# Designing a nanobody against a DUF503 protein from Filifactor

An acidic helix beside a partly greasy strand poses a mixed problem: a binder must accommodate carboxylates, which are costly to strip of water, while covering the nonpolar side chains next to them. This was the site presented by the target, a DUF503 domain-containing protein from Filifactor. All structures and outcomes came from computational prediction, with nothing measured in a laboratory.

Target sequence: MKIGILEITLLLYEVNSLKEKRIILKSLIQKLKNRYNISISEISYNDVWKNAKIGIAAVSNSKSHLDSTLDHILDFIDTDGRMEMIDVKREVIL

Starting nanobody: EVQLVESGGGLVQAGGSLRLSCVASGITIGNNLMAWYRQPPGNERDWVATIISRLTIYADSVKGRFTVSRDNAKNTLYLQMNSLEPEDTATYYCWDNANKIWGQGTLVTVSS

Folding the sequences together gives this model.
Amino acid sequence: MKIGILEITLLLYEVNSLKEKRIILKSLIQKLKNRYNISISEISYNDVWKNAKIGIAAVSNSKSHLDSTLDHILDFIDTDGRMEMIDVKREVIL
Amino acid sequence: EVQLVESGGGLVQAGGSLRLSCVASGITIGNNLMAWYRQPPGNERDWVATIISRLTIYADSVKGRFTVSRDNAKNTLYLQMNSLEPEDTATYYCWDNANKIWGQGTLVTVSS
């Protein structure tokens, strides 16, 4: 069994409150959960509400399928117009 | 039609450098998610590096030694490989996620 991990730091555009941040993050998290068989949550938060860090875990018996899933997730987030990825940590545990 | 063609592989001694190119034809690579993968002899294809928009990310085994870049005017993705080690021996493949296509691969052999 292989485990893929993404830790993604986001800059959220046009966010002026924690309520707005939570709306955008819940929307992103739900869209990703609907498209991919993953565990996902916000894993870190700093005093600036325009930033968020999310953690994603996926499992597969196929390394190629796992890598493809991680590539698709990154591409999906990148094309969301509400945020920018400013850092990504990616790891596969065999 | 649509294809990715890698080049720049070859035989190099440990500590050496190579620059791989991946030329796209039939598509414009633009800001697409593109990646380098490698397949060591007798092993699975491993992720090496990704470029997405202006962000670059690297596998831990190559961080600090490899640099991915792209030149949109030449429709080309690059992989600069420095401080090569025998463990870097593999066939290197270019990947375009938007079009779901692989290149044919270019062999890199690092001798001790």

Numbering ran sequentially along each chain, without an antibody scheme. In the starting model, the nanobody's CDR1 and CDR3 loops met the target helix around Asp71 and Asp75, and CDR2 reached across to the strand from Met85 to Arg90. In the framework, Tyr37 hydrogen-bonded to target Asp71 and Arg90, Trp47 lay against target Arg90, and Glu44, Arg45 and Asp46 engaged target Lys63. Each variant was made from the template, the best design up to that point, and compared with it.

## L33V and L55I

Leu33 in CDR1 rested on target Asp71, Leu74 and Asp75, and Leu55 in CDR2 on target Met85, Asp87 and Val88. The predicted effect of replacing both was strongly negative. Val33 reached only target Asp75, while Ile55 met target Met85 and Ile86. The beta-branched side chains probably fitted less well, though neither could be blamed alone.

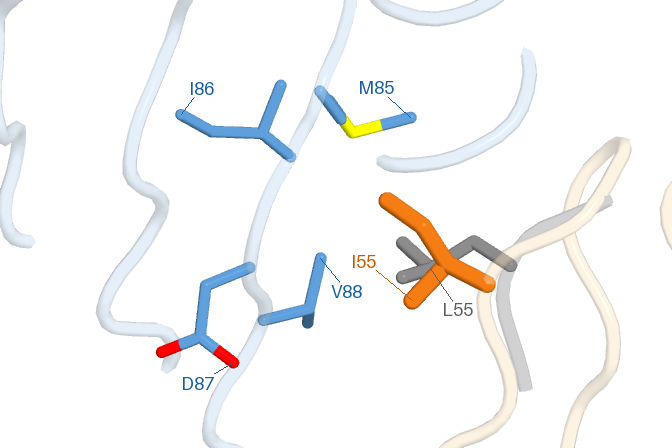
L55I is shown with target Met85, Ile86, Asp87 and Val88, with the old side chain gray, the new one orange and target residues blue. Each close-up shows one of several predicted models, with close polar atoms joined by dashes; only those that persist from model to model count as bonds in the text.

## I52V

Ile52 in CDR2 spanned helix and strand, touching target Leu74, Asp78 and Met85. The valine variant underperformed badly in silico and could not be placed reliably on the target. Losing a methyl group may have loosened the packing in this template, but there were no dependable contacts to confirm it.

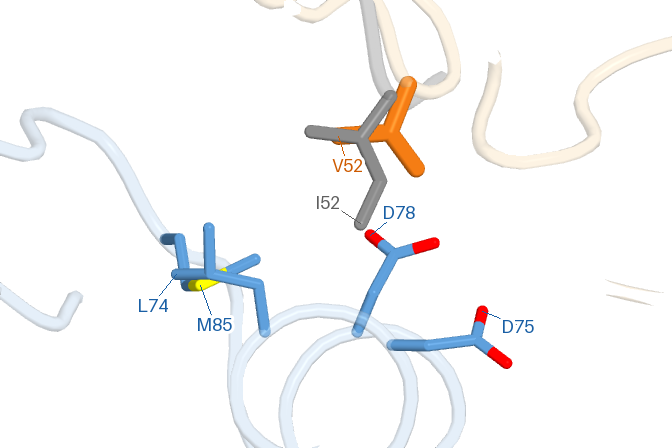
I52V is overlaid on the template's pose near target Leu74, Asp75, Asp78 and Met85.

## I52Y and S53F

Aromatic rings replaced Ile52, which lay among target Leu74, Asp78 and Met85, and its neighbor Ser53, which grazed target Asp78. This variant was far inferior by the score. The nanobody docked differently, with Tyr52 against target Ile5 and hydrogen-bonded to target Glu7, and Phe53 on target Ile43. The rings together may have been too bulky for the original site.

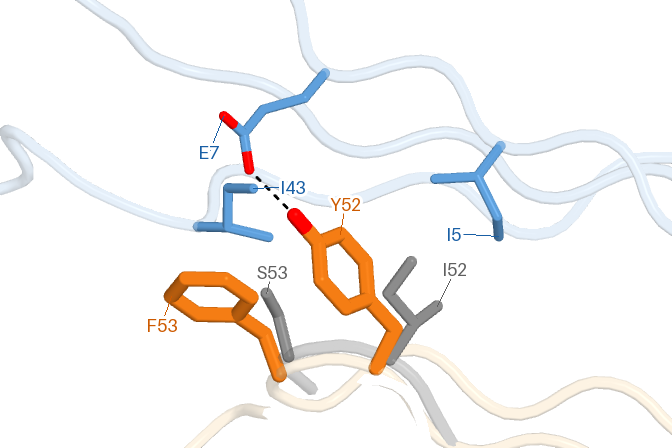
I52Y and S53F appear with target Ile5, Glu7 and Ile43, with the template overlaid on the variant's pose.

## L33I and I57L

Two side chains were exchanged for their isomers: Leu33, on target Asp71, Leu74 and Asp75, and Ile57 of CDR2, on target Val88 and Arg90. The pair was predicted to diminish binding sharply. No trustworthy arrangement emerged. Since size and hydrophobicity hardly changed, branching probably mattered at one or both positions.

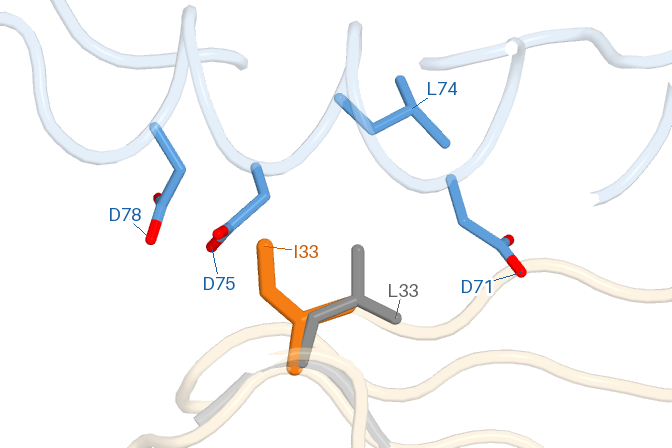
L33I is overlaid on the template's pose near target Asp71, Leu74, Asp75 and Asp78.

## I57W and K100S

Ile57 covered target Val88 and Arg90, while Lys100 in CDR3 leaned on target His72. Their replacement was predicted to destabilize the complex. Trp57 touched target Leu74 and Val88 but left Arg90, and Ser100 had no lasting partner. These losses may have outweighed the gains, which included a contact from nanobody Leu55 to target Ile86.

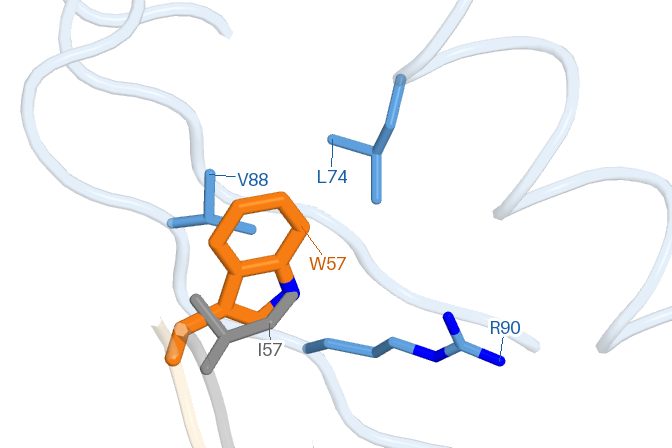
I57W is shown with target Leu74, Val88 and Arg90.

## N32H and I52V

Asn32 in CDR1 had no regular contact with the target, whereas Ile52 touched target Leu74, Asp78 and Met85. This variant outperformed the starting design in silico and became the template. Val52 kept target Asp78 and Met85 but lost Leu74, and His32 made no persistent contact. Because I52V alone had fared poorly, His32 made the difference in the valine background. The contacts did not explain why, although an effect on loop shape was possible.

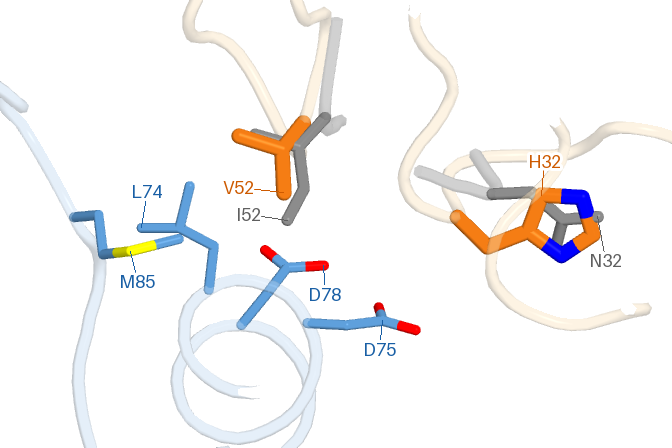
I52V and N32H are shown with target Leu74, Asp75, Asp78 and Met85.

## S53Y and R54Y

In the new template, Ser53 brushed target Asp78, and Arg54 of CDR2 formed a salt bridge with target Glu84. Tyrosines at both positions had a large negative predicted effect. The nanobody's placement became uncertain, perhaps because the loop gained bulk while losing a charge suited to the acidic surface.

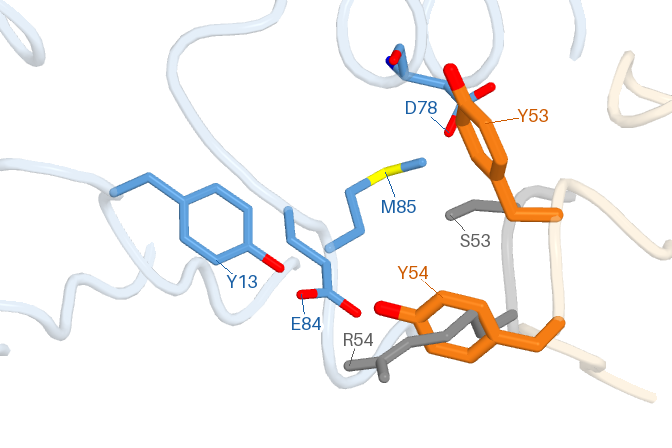
R54Y and S53Y are overlaid on the template's pose near target Tyr13, Asp78, Glu84 and Met85.

## R54N and N97Y

Arg54 paired with target Glu84, and Asn97 in CDR3 sat against target Asp71 while hydrogen-bonding to Asp75. By the score, the double replacement was greatly inferior. The nanobody adopted another orientation, with Asn54 skimming target Ser41 and Ile43, and Tyr97 on target Ile93. Lost polar contacts, or a ring crowding the helix, could have displaced it.

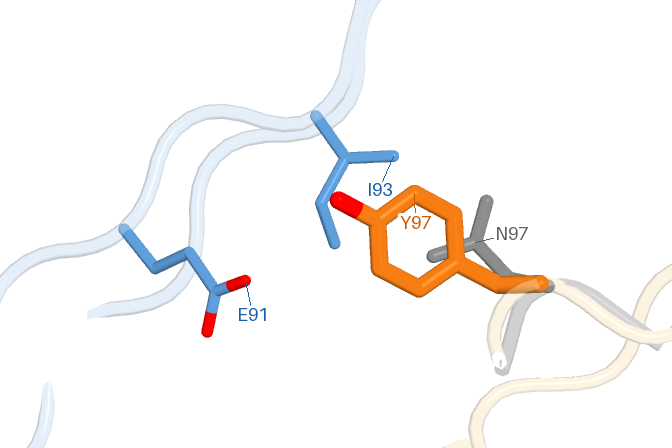
N97Y appears with target Glu91 and Ile93, with the template overlaid on the variant's pose.

## A98G

Ala98 in CDR3 made only glancing contact with target Asp75. Removing its methyl group was predicted to boost binding, and the replacement was carried forward. Gly98 touched the same aspartate just as lightly, so the contacts offered no explanation. Glycine may have allowed a more comfortable backbone turn.

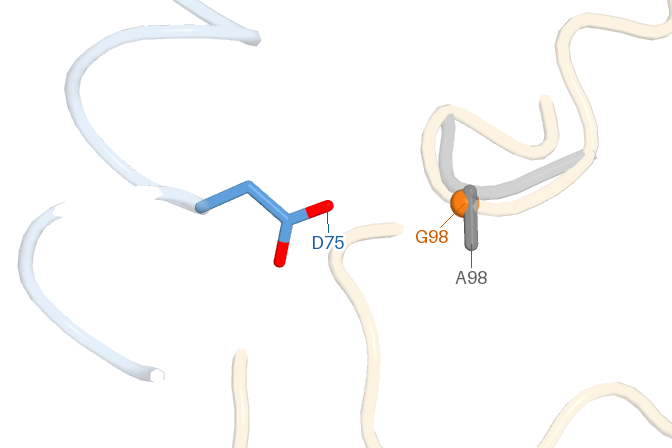
A98G is shown with target Asp75.

## S53D

Ser53, at the fringe of target Asp78, became aspartate. This single replacement was predicted to destabilize the complex severely, and it left no reliable docking. Repulsion between neighboring carboxylates was a plausible cause.

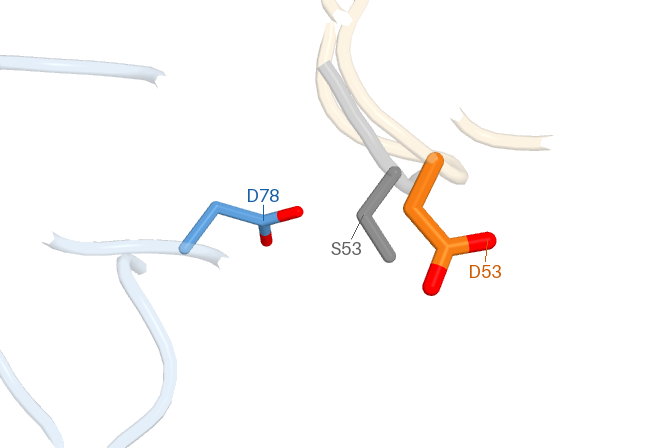
S53D is overlaid on the template's pose near target Asp78.

## R54Y and L55M

Both positions faced the target strand, Arg54 at Glu84 and Leu55 over Met85, Asp87 and Val88. The variant underperformed by a wide margin in silico. Met55 kept the leucine's partners and added target Ile86, but Tyr54 found no stable contact. The nanobody also shifted, losing the backbone hydrogen bond from its Leu33 to target Asp75. Wider coverage of the strand apparently could not offset these losses.

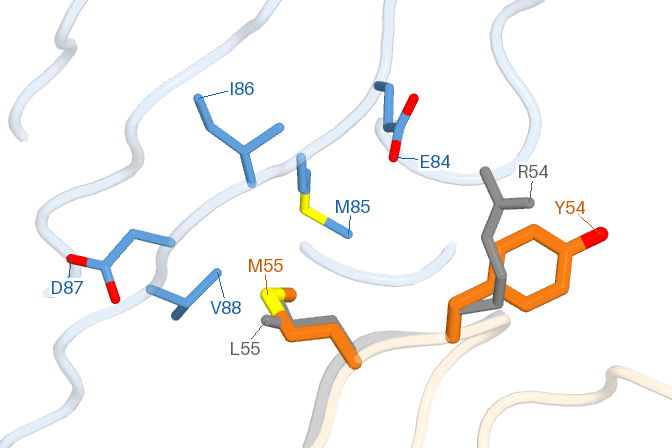
L55M and R54Y are shown with target Glu84, Met85, Ile86, Asp87 and Val88.

## R54K and I57L

Lysine replaced Arg54, the partner of target Glu84, and leucine replaced Ile57, which lay on target Val88 and Arg90. The predicted effect was heavily negative, with no credible placement of the nanobody. Preserving charge and hydrophobicity seemed insufficient. Both variants containing I57L fared very poorly, which cast suspicion on it, but it was never tested alone.

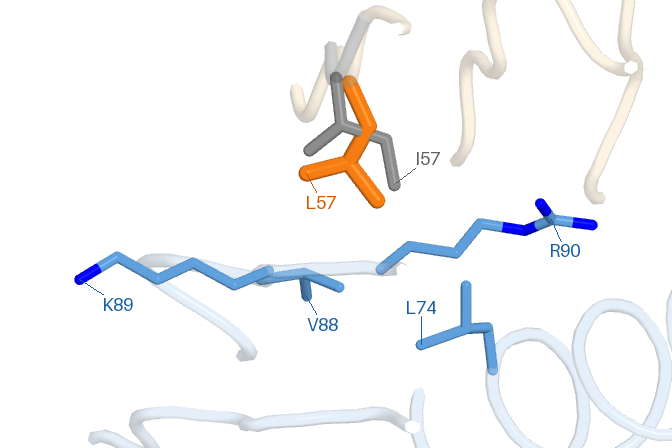
I57L is overlaid on the template's pose near target Leu74, Val88, Lys89 and Arg90.

## R54F and L55E

This variant changed Arg54, opposite target Glu84, together with Leu55, on target Met85, Asp87 and Val88. It was predicted to diminish binding greatly. Phe54 held no consistent contact, and Glu55 only skimmed target Met85, Ile86 and Asp87. A carboxylate probably made a poor cover for a nonpolar patch flanked by acids, although the lost salt bridge may have contributed.

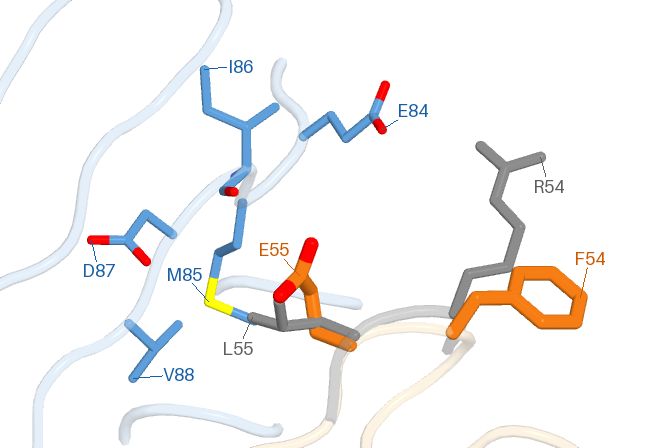
L55E and R54F are shown with target Glu84, Met85, Ile86, Asp87 and Val88.

## N97T and K100E

In CDR3, Asn97 touched target Asp71 and hydrogen-bonded to Asp75, while Lys100 lay against target His72. The variant was superior by the score and became the template. Thr97 settled against target His72 and Asp75, and Glu100 both touched and hydrogen-bonded to that histidine. Nanobody His32 now rested on target Asp75 and formed a hydrogen bond with it. Better polar pairing along the helix was the likely reason, though the credit could not be divided between the replacements.

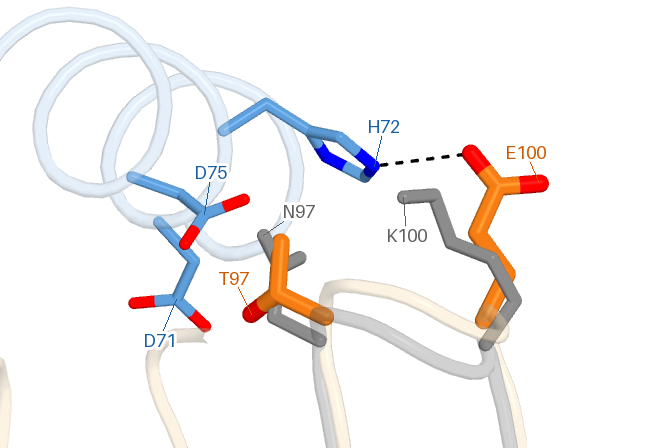
N97T and K100E are shown with target Asp71, His72 and Asp75.

## L33R

Leu33 covered target Asp71, Leu74 and Asp75, and its backbone hydrogen-bonded to the last of these. Arginine here had a negative predicted effect. It formed salt bridges with target Asp75 and Asp78 but abandoned Asp71 and Leu74. Nanobody His32 also lost its hold on target Asp75, while Leu55 gained target Ile86. The leucine's fit appeared to be worth more than the added charge pairing.

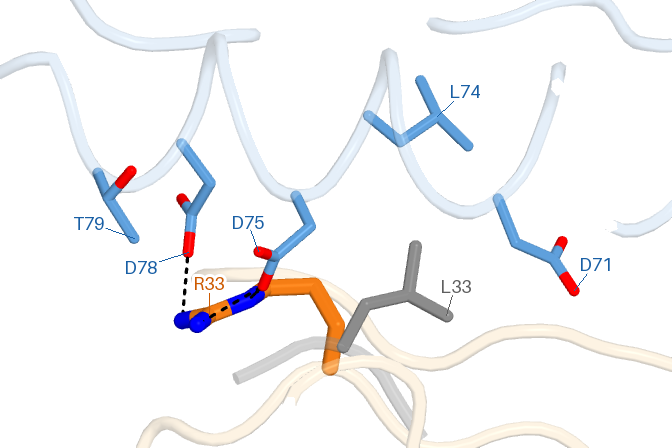
L33R is shown with target Asp71, Leu74, Asp75, Asp78 and Thr79.

## S53H and R54H

Histidines replaced Ser53, which lightly touched target Asp78, and Arg54, which bridged to target Glu84. The predicted effect was roughly neutral, and the template was kept. His53 lay against target Asp78 and hydrogen-bonded to it, whereas His54 had no steady partner. The new bond may have compensated for the salt bridge, which was dispensable in this combination.

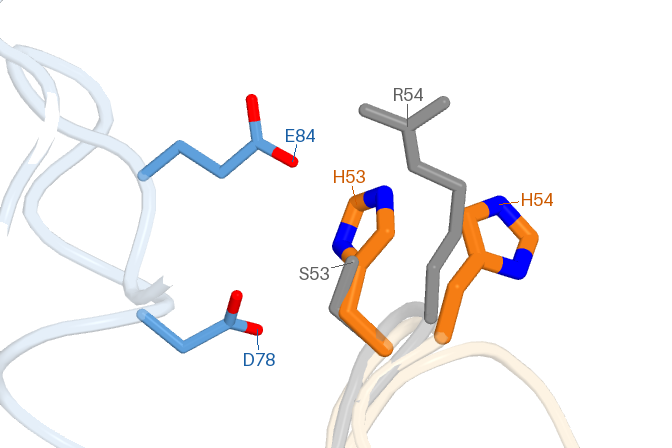
S53H and R54H are shown with target Asp78 and Glu84.

## L33P and W95F

Leu33 sat on target Asp71, Leu74 and Asp75, and Trp95 in CDR3 hydrogen-bonded to target Asp71. The variant underperformed the template in silico. Pro33 touched only target Asp75, without the backbone hydrogen bond, and Phe95 scarcely reached target Asp71. Nanobody His32 and Thr97 lost target Asp75 and His72, respectively, although Ser53 and Arg54 gained contacts with target Asp78 and Glu84. Proline lacks a backbone NH and phenylalanine lacks the indole NH, so the helix aspartates probably lost useful donors.

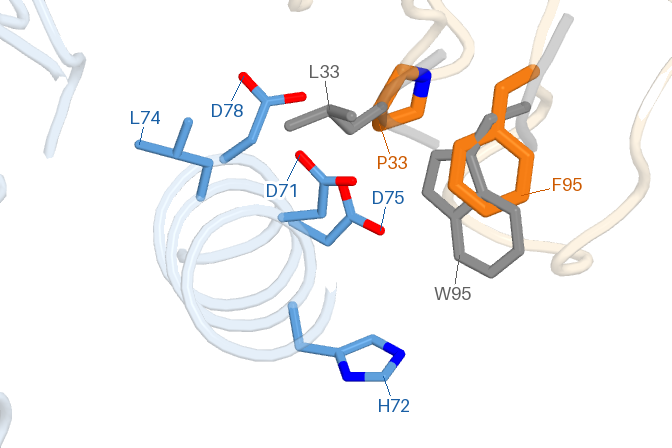
L33P and W95F are shown with target Asp71, His72, Leu74, Asp75 and Asp78.

## N31Y and V52K

Asn31 in CDR1 grazed target Asp75 and Thr79, and Val52 rested on target Asp78 and Met85. Together, the replacements were predicted to diminish binding. Tyr31 only brushed target Asp75. Lys52 formed salt bridges with target Asp75 and Asp78 and hydrogen bonds to Thr79 and the Asp75 backbone, but left Met85. Nanobody Ser53 gained a hydrogen bond to target Asp78, while His32 and Leu55 lost packing against target Asp75 and Asp87, respectively. The new polar bonds may not have repaid the lost packing and the cost of desolvating lysine.

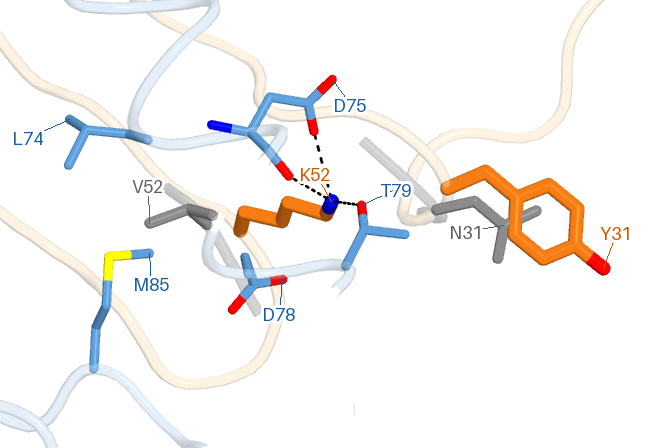
V52K and N31Y are shown with target Leu74, Asp75, Asp78, Thr79 and Met85.

## The resulting design

The best design carried N32H, I52V, N97T, A98G and K100E. It was far superior to the starting nanobody by the score, and its interface was predicted with confidence.

Final nanobody: EVQLVESGGGLVQAGGSLRLSCVASGITIGNHLMAWYRQPPGNERDWVATIVSRLTIYADSVKGRFTVSRDNAKNTLYLQMNSLEPEDTATYYCWDTGNEIWGQGTLVTVSS

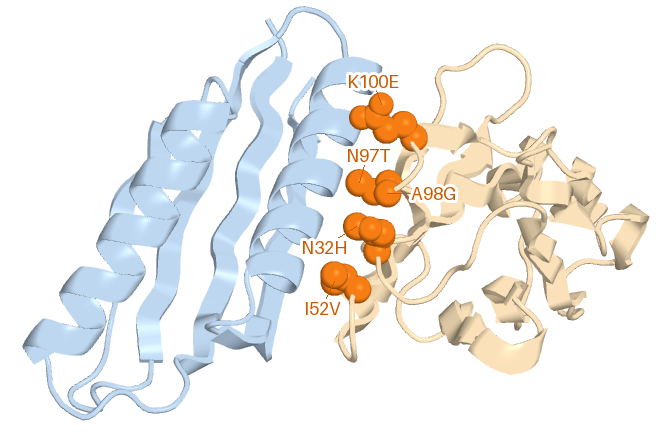
The whole final complex is shown with the target pale blue, the nanobody pale orange and the side chains that differ from the start as orange spheres.

## What the predictions favored

Along the target helix, the predictions favored close packing and hydrogen bonds. Nanobody Leu33 covered target Asp71, Leu74 and Asp75, and every variant that replaced it fared worse. Donors at His32, Tyr37 and Trp95 served the target aspartates, while a compact Thr97 and an acceptor at Glu100 engaged target His72. Glycine was preferred to alanine at nanobody position 98. The framework contacts with target Lys63 and Arg90 persisted, but their importance was not tested.

Toward the strand, the favored nanobody side chains were aliphatic and particular in shape: Leu55, Ile57 and, when accompanied by His32, Val52. A small Ser53 with Arg54 opposite target Glu84 suited the acidic edge, and a pair of histidines did about as well.

The predictions argued against aspartate at nanobody position 53 and, from paired replacements only, against glutamate at 55, leucine or tryptophan at 57, and tyrosine or phenylalanine at 52 to 54. They also discouraged trading nonpolar packing at 33 or 52 for positive charge, since those variants ranked lower even with new salt bridges to the acidic helix.